# A minibinder against a Campylobacter metallo-beta-lactamase family protein

The starting design is a helical minibinder of 84 residues that lies across the surface loops of a metallo-beta-lactamase family protein from Campylobacter. All structures and binding outcomes here come from computation, and none has been measured.

Target sequence: MQIISRAFGIYGTNCYVVVLSDGEIIIDPGDGALEWIERVCKNPLAVFCTHGHFDHVYDCDAIKAKFGVDIYIPKDDAFLCQNDPFGLLQAKFNPDILVSDGEEFDFSGVKFAFCHFPGHTPGCSVITAGDVMFSGDFIFKNSIGRYDFPFSDGKLMRQSLKRAVELKNYKIYPGHGEPTSLDAERNSLIRWAQAI

Starting binder: MSIFEILEKASDEELEKLLEIVEEKIKKMSSEEKLEFLRELIRYKPSPAVFKYLAGFFGPEPSSEELLKEDRKQFKKILKEENQ

This is the structural model for those sequences.
């Protein structure tokens, strides 16, 4: 499983492409990602969204129109695809697969799991495959997702952080910034959970 | 004169004081006020330095003194490049 990435949009949102034997999984395609996807993907299989904020879903509709793939999003964030509180999502859309906590999807023999860690958004999730975690805006290197936007919840974020510190180690590919690992972040997450 | 124009035109000495005022004002905003400010920022489209600095208040991480210091550093760097 090969992972490539590129940042897009005003917040440098990381779009990931997971290269599998039969095609590619696109994760969090930001503003401008479609042109890059056209160059690096042979056969897009699906779009996965970690959460529904505009900068992570910006090019979803264009990618679906170009490649005919389904858009997967945590069910509790589906409303953000039509009701962006920032007013910045220009191509509103309806996601295709509304994902529940713990739901798994097999692509080319690789099992992807969406795990629900609410707080940043109602549906904020990480996506795991083996020892890899696409953390979206839940965990960053030396930081976490903010919890003071509309529909955020600090109490849920605190609970989510407490759950995450108990997980096995993962290589973490965050929604913004540099890669990290859960082992490297555990002490930071404990400190953030205490500060909320 | 809008806060966007004021920041675009500030001297180095004026700038530090203005940044403190802006940061305190944004810190006191409600969630709805913050989003309206972001919409105004995007409509106004100030210089790249001012845009990036102000947009940083609505980035993905919680506010911290370390983030504010880094954002001020980047703002001054980009603003200096814009004025050359």
């Amino acid at each position: 499983m090969q992972i490539i990435s590129r940042a897009f949009g005003i917040y440098g949102t990381n779009c990931y492409v997971v290269v599998l034997s039969d095609g590619e999984i696109i994760i969090d395609p930001g503003d401008g990602a479609l042109e890059w996807i056209e160059r690096v993907c042979k056969n897009p299989l699906a779009v996965f969204c970690t959460h529904g904020h505009f900068d992570h879903v910006y090019d979803c509709d264009a990618i679906k129109a170009k490649f005919g793939v389904d858009i997967y999003i945590p069910k509790d964030d589906a409303f953000l695809c039509q009701n962006d509180p920032f007013g910045l999502l220009q191509a509103k859309f309806n996601p295709d697969i509304l994902v529940s906590d713990g739901e798994e999807f097999d692509f080319s023999g690789v099992k992807f799991a969406f795990c629900h860690f609410p707080g940043h958004t109602p549906g904020c999730s990480v996506i795991t495959a083996g020892d890899v975690m696409f953390s979206g805006d839940f965990i960053f290197k030396n930081s976490i997702g903010r919890y003071d936007f509309p529909f955020s919840d600090g109490k849920l974020m605190r609970q989510s952080l407490k759950r995450a510190v108990e997980l096995k180690n993962y290589k973490i590919y965050p929604g913004h910034g540099e890669p990290t690992s859960l082992d490297a972040e555990r002490n930071s997450l404990i400190r953030w959970a205490q500060a909320i | 004169m809008s806060i966007f124009e004021i920041l675009e035109k500030a001297s180095d000495e004026e700038l530090e004081k203005l940044l403190e005022i802006v940061e305190e004002k944004i810190k006191k905003m409600s969630s709805e006020e913050k989003l309206e400010f972001l919409r105004e920022l995007i409509r106004y489209k100030p210089s790249p330095a001012v845009f990036k600095y102000l947009a940083g208040f609505f980035g993905p991480e919680p506010s911290s003194e370390e983030l504010l210091k880094e954002d001020r550093k980047q703002f001054k760097k980009i603003l200096k490049e814009e004025n050359q």

The binder's helix 3 rests against the target's Pro85, Phe86, Leu88 and Pro150, and its Lys34 forms a salt bridge with target Asp148. Helix 4 touches target Ile10 and makes backbone hydrogen bonds to Tyr11 and Arg146. The loop that follows runs past Arg146 to the target's Phe140, Ser143, His176 and Trp192.

Each trial adds one or more mutations to the current lead, the best design so far, and is compared with it.

## Helices 3 and 4

What happens with phenylalanine in place of Ile42 in helix 3 and isoleucine in place of Ser63 in the loop? Predicted binding is improved, and both mutations enter the current lead. Phe42 meets target Leu88, as isoleucine did, while Ile63 grazes target Arg146, where serine had no steady contact. Binder Ser31 and Phe58 also gain contact with target Phe149. A closer hydrophobic fit may be responsible, but neither mutation can take the credit alone.

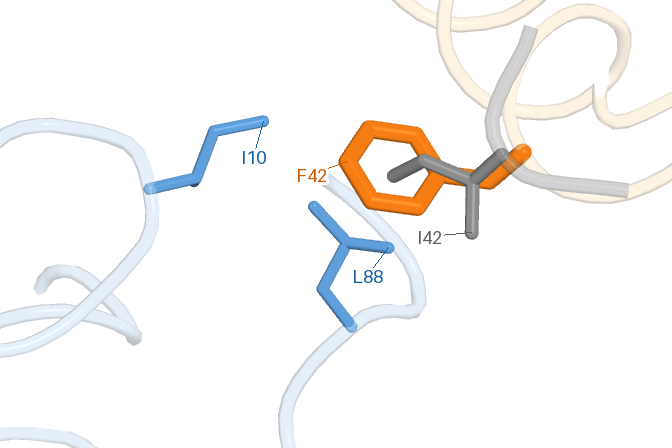
Phenylalanine in place of Ile42 near target Ile10 and Leu88, with the old side chain gray, the new one orange and target residues blue. Dashes in these pictures mark polar contacts in a single prediction; the text follows the consensus of the predictions, so the two can differ.

How does isoleucine in place of Phe58, in helix 4, fare? Predicted binding is greatly reduced, so Phe58 stays. Its ring lies against target Phe149, whereas the variant cannot be placed reliably on the target. Isoleucine is also hydrophobic, which suggests that the ring's size or flat shape matters.

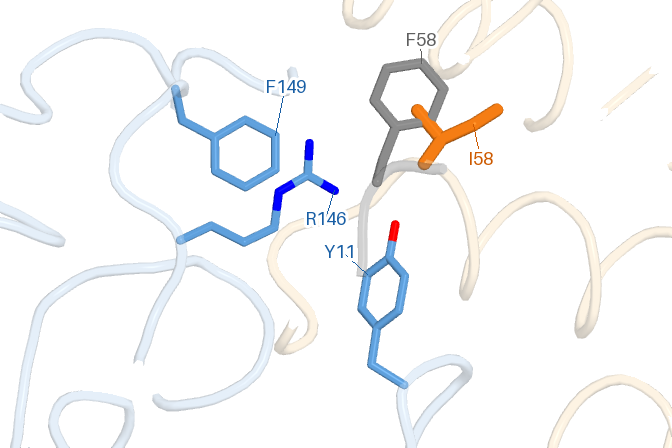
Isoleucine in place of Phe58, with target Tyr11, Arg146 and Phe149.

What about glutamate in place of Leu35 in helix 3, with isoleucine in place of Pro60 in the loop? The predicted effect is strongly negative, and both are dropped. Leu35 sits against the target's Pro85, Phe86 and Pro150. Pro60 touches target Phe140 and His176 and shares a backbone hydrogen bond with Arg146. The variant's position is uncertain. A charge in a nonpolar patch, the loss of proline's rigidity, or both could be the cause.

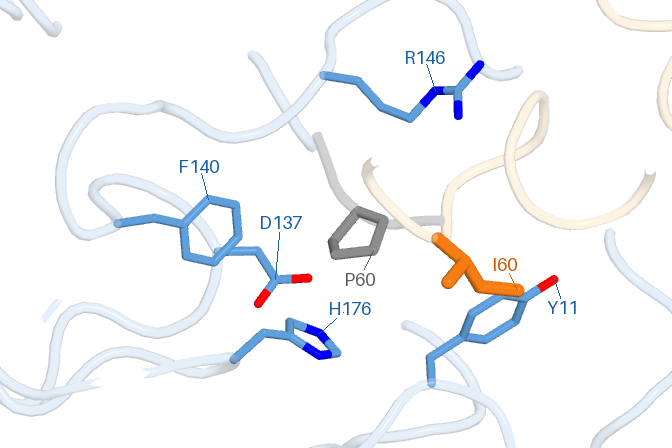
Isoleucine in place of Pro60, laid onto the earlier design's pose, with target Phe140, Arg146 and His176.

What does isoleucine in place of Leu35 do alone? Predicted binding is essentially unchanged, and the current lead keeps leucine. Isoleucine retains the contacts with target Phe86 and Pro150 but loses Pro85. This patch seems to accept either hydrophobic shape.

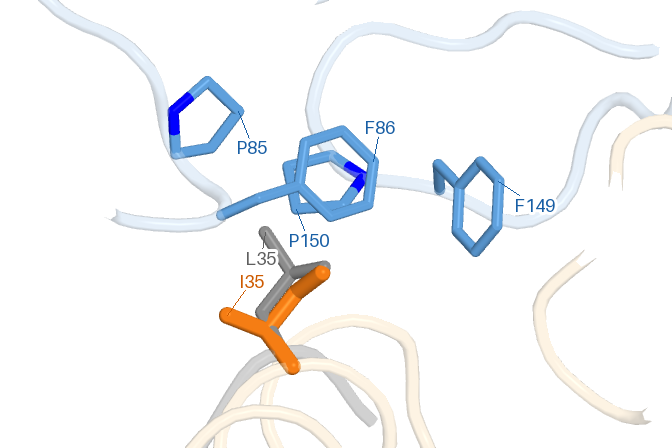
Isoleucine in place of Leu35, with target Pro85, Phe86 and Pro150.

How does the design respond to glutamine in place of Phe58? It is expected to be a much weaker binder, and the mutation is discarded. With a flexible amide replacing the ring beside target Phe149, no dependable binding arrangement emerges. Together with the isoleucine result, this suggests a need for an aromatic side chain, whether for the interface or for the binder's own shape.

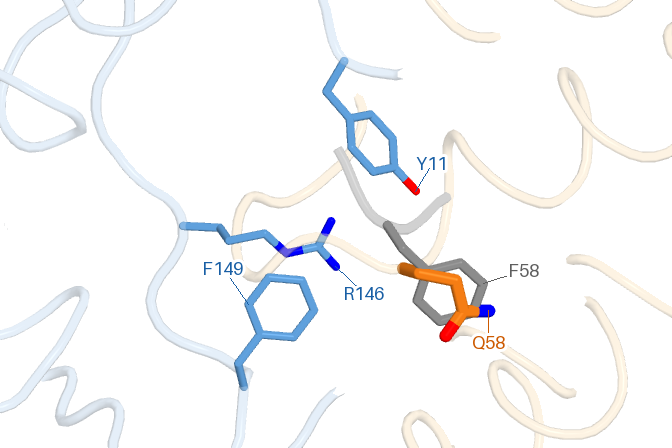
Glutamine in place of Phe58, laid onto the earlier design's pose, with target Tyr11, Arg146 and Phe149.

What follows from tyrosine in place of Phe42? Predicted binding stays about level, so phenylalanine remains. Tyrosine keeps target Leu88 and adds Ile10, and binder Leu38 now reaches Leu88 too. Binder Ser31 and Phe58, however, lose target Phe149. The gains and losses may cancel, with either ring suiting this nonpolar spot.

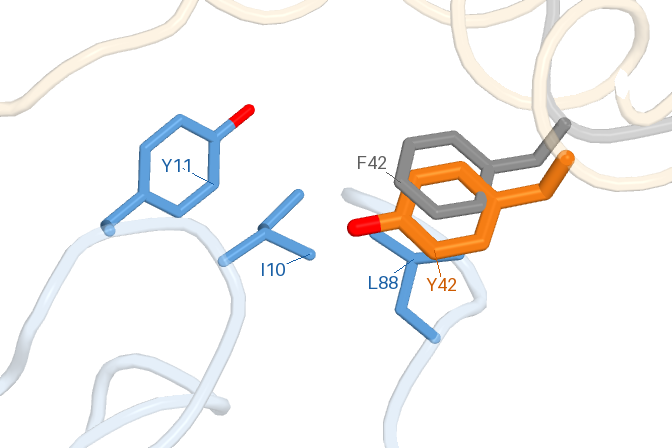
Tyrosine in place of Phe42, with target Ile10, Tyr11 and Leu88.

And asparagine in place of Phe42? This mutation is expected to hurt and is set aside. Asparagine still touches target Leu88 and adds a hydrogen bond to the backbone of Gly87, while binder Ser31 loses target Phe149. The new bond apparently does not repay the loss of a broad nonpolar surface.

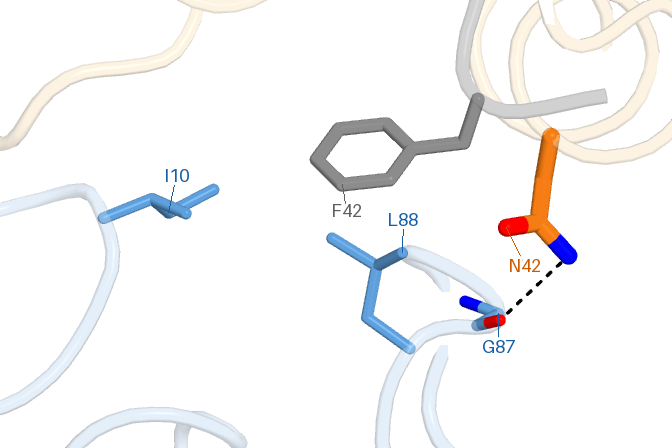
Asparagine in place of Phe42, with target Ile10, Gly87 and Leu88.

## Around the target's Arg146, Asp148 and Tyr11

What is the effect of leucine in place of Phe57, in helix 4? The variant is expected to be a stronger binder and becomes the current lead. Both residues use only their backbone to hydrogen bond with target Arg146, so the contacts do not explain the gain. Leucine favors helices and may sit better within the binder itself.

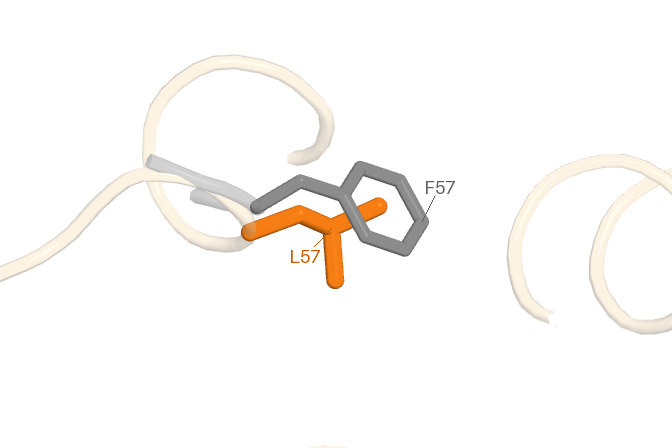
Leucine in place of Phe57, with no target residue close enough to be drawn.

What comes of tyrosine in place of Lys34, in helix 3? Predicted binding is sharply reduced, and lysine stays. Tyrosine still touches target Asp148, but a neutral hydrogen bond replaces the salt bridge. Binder Ser31 and Phe58 also lose target Phe149. Those same losses were tolerated with Tyr42, so the missing positive charge is the likelier cause.

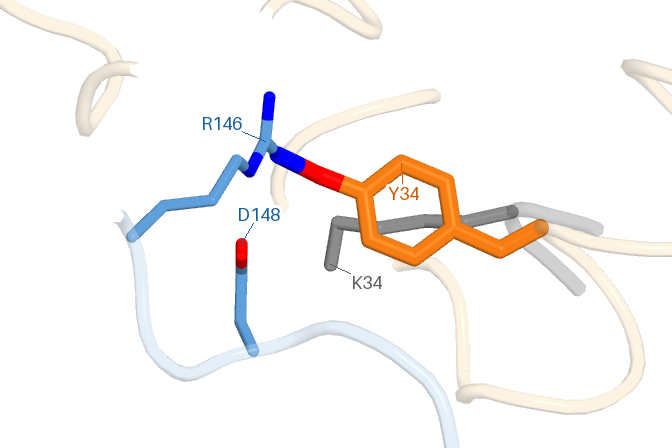
Tyrosine in place of Lys34, with target Arg146 and Asp148.

How about leucine in place of Ala55, in helix 4? The predicted effect is roughly neutral, and the mutation is not kept. Leucine preserves the backbone hydrogen bond to target Tyr11 and adds nonpolar contact with Ile10 and Tyr11. Binder Phe58 gains a backbone hydrogen bond to Tyr11 as well. There is room for a larger side chain here, but the extra contacts bring no clear benefit.

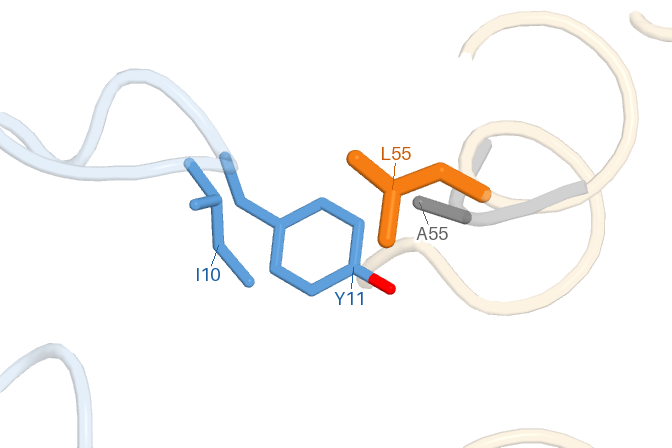
Leucine in place of Ala55, with target Ile10 and Tyr11.

## The binder's loop and the helices around it

What happens with valine in place of Arg39 in helix 3 and leucine in place of Glu61 in the loop? The pair is expected to hurt badly, and neither is adopted. Arg39 hydrogen bonds to the backbone of target Pro85, while Glu61 lies against target Phe140 and Ser143 and hydrogen bonds to the latter. The variant has no trustworthy placement. Neither new side chain can form hydrogen bonds, which may matter, but their separate effects are unknown.

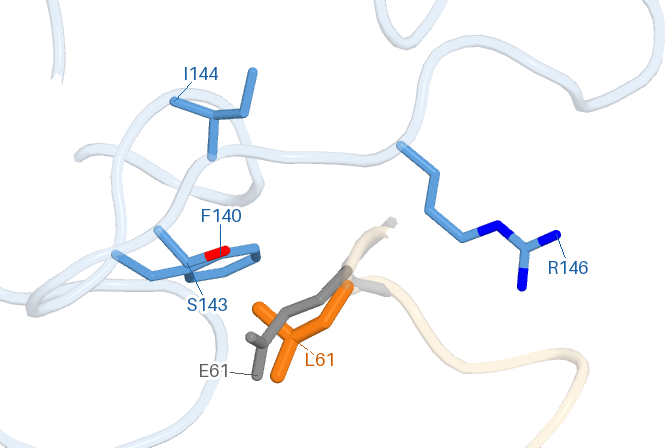
Leucine in place of Glu61, with target Phe140, Ser143, Ile144 and Arg146.

What about alanine in place of Ser31 in helix 3, with leucine in place of Pro62 in the loop? Predicted binding is reduced, so both are left behind. Alanine keeps serine's contacts with target Phe149 and Pro150. Like proline, leucine touches target Ile144, Arg146 and Trp192, but it trades Gly145 for Tyr147 and adds a backbone hydrogen bond with Ile144. Binder Glu61 loses its hydrogen bond to target Ser143. Leucine's bulk may shift the loop, although the loss of Ser31's hydroxyl could also contribute.

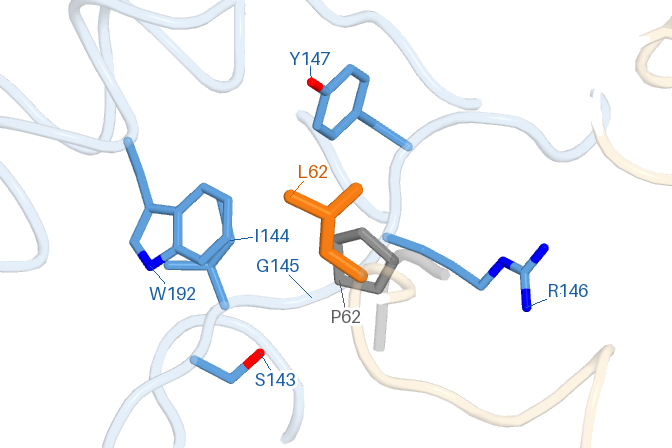
Leucine in place of Pro62, with target Ile144, Gly145, Arg146, Tyr147 and Trp192.

What does threonine in place of Ser64, further along the loop, do? Predicted binding is about the same, and serine remains. Serine has no lasting contact with the target, whereas threonine, larger by a methyl group, reaches target Trp192. This peripheral contact seems to count for little.

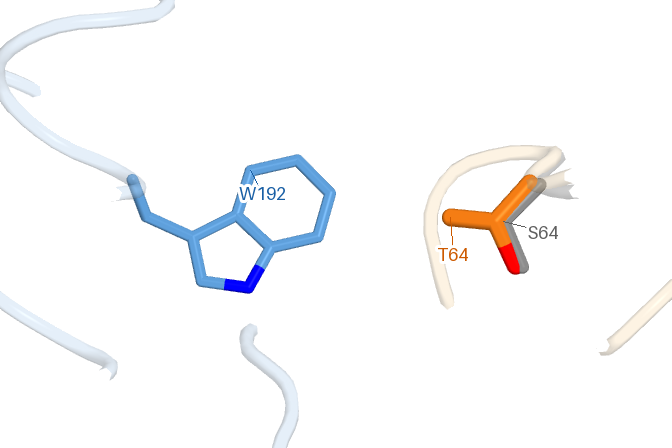
Threonine in place of Ser64, with target Trp192.

What results from combining glutamate in place of Ile21, isoleucine in place of Leu35, lysine in place of Glu36 and asparagine in place of Asp71? The predicted effect is positive, and all four join the current lead. Ile35 again keeps target Phe86 and Pro150 while giving up Pro85. Binder Arg39 now leans on target Phe86 and hydrogen bonds to its backbone. Positions 21, 36 and 71, in helices 2, 3 and 5, have no steady target contact before or after. Since Ile35 was neutral alone in an earlier design, the gain may be indirect, through the binder's charge or fold, and cannot be assigned to one mutation.

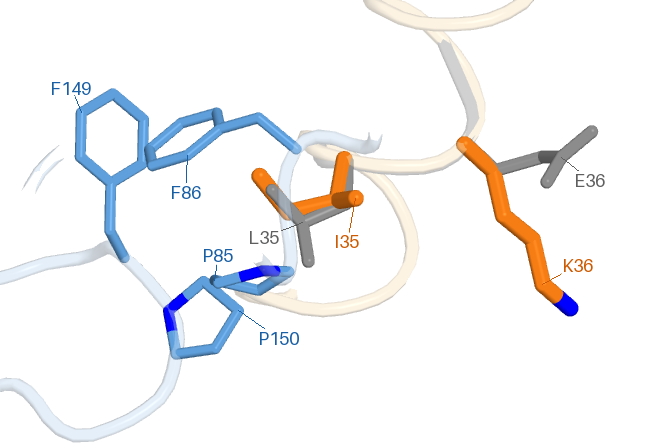
Isoleucine in place of Leu35 and lysine in place of Glu36, with target Pro85, Phe86, Phe149 and Pro150.

How does the design fare with serine in place of Arg39, glutamate in place of Phe42, asparagine in place of Pro60 and glutamine in place of Pro62? It is expected to be a far weaker binder, and none is retained. In the current lead, Arg39 bonds to the backbone of target Pro85 and Phe86, and Phe42 covers target Ile10 and Leu88. The prolines span the target's Phe140, His176, Ile144 to Arg146 and Trp192. Where the variant sits is unclear. Shortening the arginine, charging a nonpolar site and loosening the loop could each play a part.

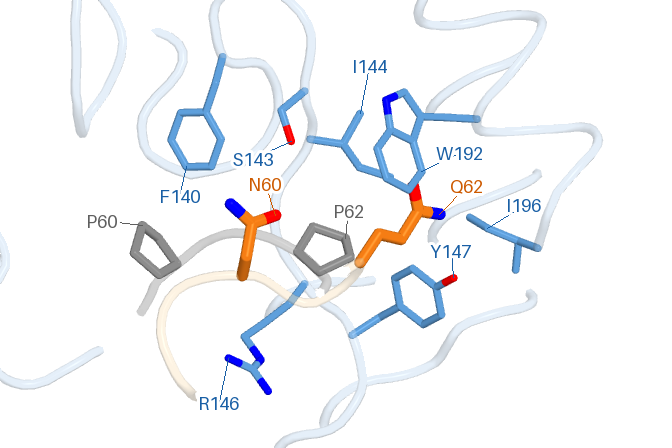
Glutamine in place of Pro62 and asparagine in place of Pro60, laid onto the earlier design's pose, with target Phe140, Arg146 and Trp192.

What is the result of arginine in place of Glu61? Predicted binding is largely unchanged, so glutamate stays. Arginine still lies along target Phe140 and Ser143 but makes no hydrogen bond to Ser143, and binder Arg39 no longer leans on target Phe86. Tolerance of the charge reversal suggests that neither the negative charge nor that hydrogen bond is essential.

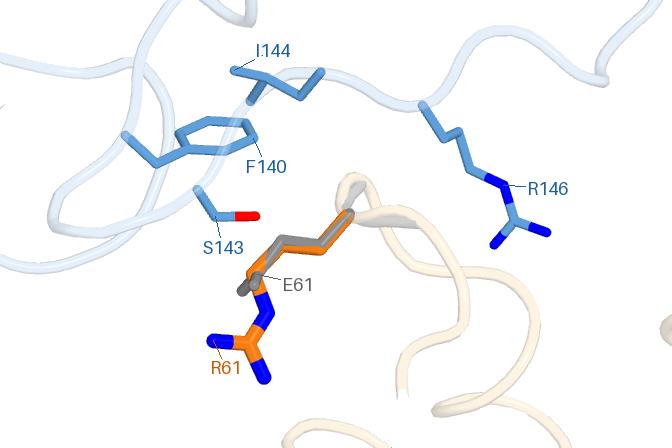
Arginine in place of Glu61, with target Phe140, Ser143, Ile144 and Arg146.

What about valine in place of Leu38 in helix 3, with serine in place of Pro62? The predicted effect is close to neutral, and neither is carried forward. The shorter valine only brushes target Phe86, which leucine contacts firmly. Serine keeps target Arg146 and Trp192 and hydrogen bonds with the backbone of Ile144 and Gly145. Binder Pro60 gains target Tyr11 and Ser64 gains Trp192, while Arg39 and Glu61 lose their hydrogen bonds to target Phe86 and Ser143, respectively. Serine's new bonds may offset the losses.

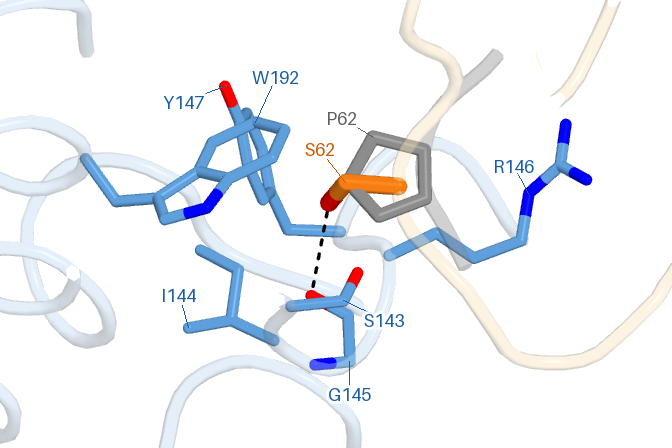
Serine in place of Pro62, with target Ile144, Gly145, Arg146 and Trp192.

What follows from valine in place of Lys34, isoleucine in place of Leu38, aspartate in place of Phe42 and methionine in place of Leu57? Predicted binding is heavily reduced, and the current lead stands. Val34 gives up the salt bridge to target Asp148 and just grazes Phe86. Asp42 loses target Ile10 and puts a charge against Leu88. Ile38 keeps target Phe86 and adds Leu88, and Met57 keeps the backbone bond to Arg146. Elsewhere, binder Ile35 shifts from target Phe86 to Pro85, Arg39 loses its bond to Phe86, and Ser31 loses Phe149. Earlier single mutations make positions 34 and 42 the main suspects, though this trial isolates neither.

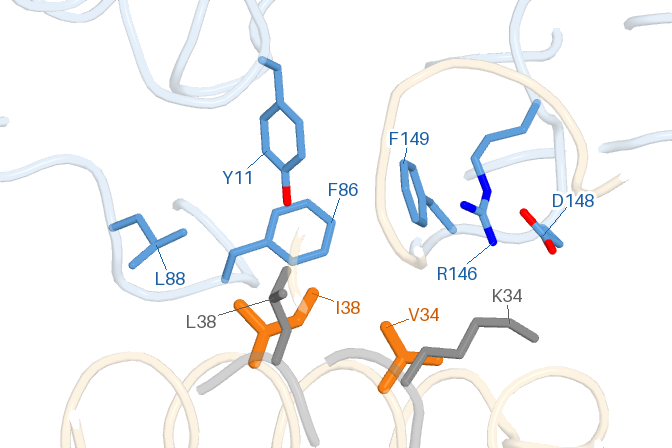
Isoleucine in place of Leu38 and valine in place of Lys34, with target Phe86, Leu88, Arg146 and Asp148.

## The whole interface

The best design overall carries Glu21, Ile35, Lys36, Phe42, Leu57, Ile63 and Asn71. Its predicted binding is much improved over the start, and its interface is modelled with confidence.

Final binder: MSIFEILEKASDEELEKLLEEVEEKIKKMSSEEKIKFLRELFRYKPSPAVFKYLAGLFGPEPISEELLKENRKQFKKILKEENQ

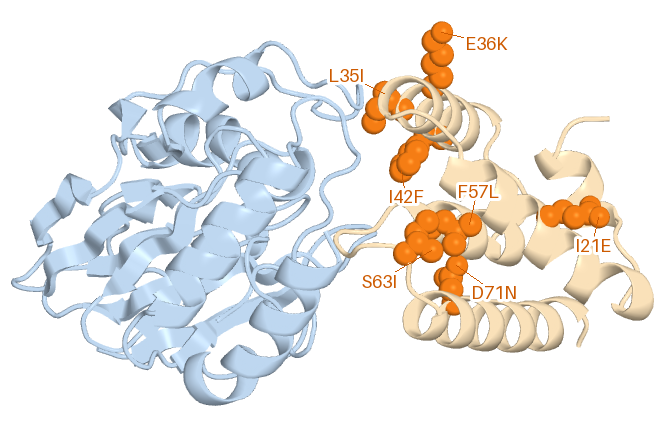
The final complex, with the target pale blue, the binder pale orange and the side chains that differ from the start as orange spheres.

On helix 3, the predictions favor a positive charge at binder position 34, opposite target Asp148, and an aromatic ring at 42, against target Ile10 and Leu88. Leucine or isoleucine at 35 and a similar hydrophobic residue at 38 cover target Phe86. Arg39, which bonds to the target backbone there, is best kept, though it was never changed alone.

On helix 4, they favor phenylalanine at 58, beside target Phe149, and leucine over phenylalanine at 57. Binder positions 55, 57, 59 and 60 hold target Tyr11 and Arg146 through backbone hydrogen bonds. In the loop, Pro60 is the cautious choice, 61 accepts a long side chain of either charge, and 62 appears to suit proline or the small serine.

The predictions argue against removing the charge at 34, putting a small polar or acidic residue at 42, or replacing the ring at 58. Extra contacts at 55 and 64 bring no expected gain.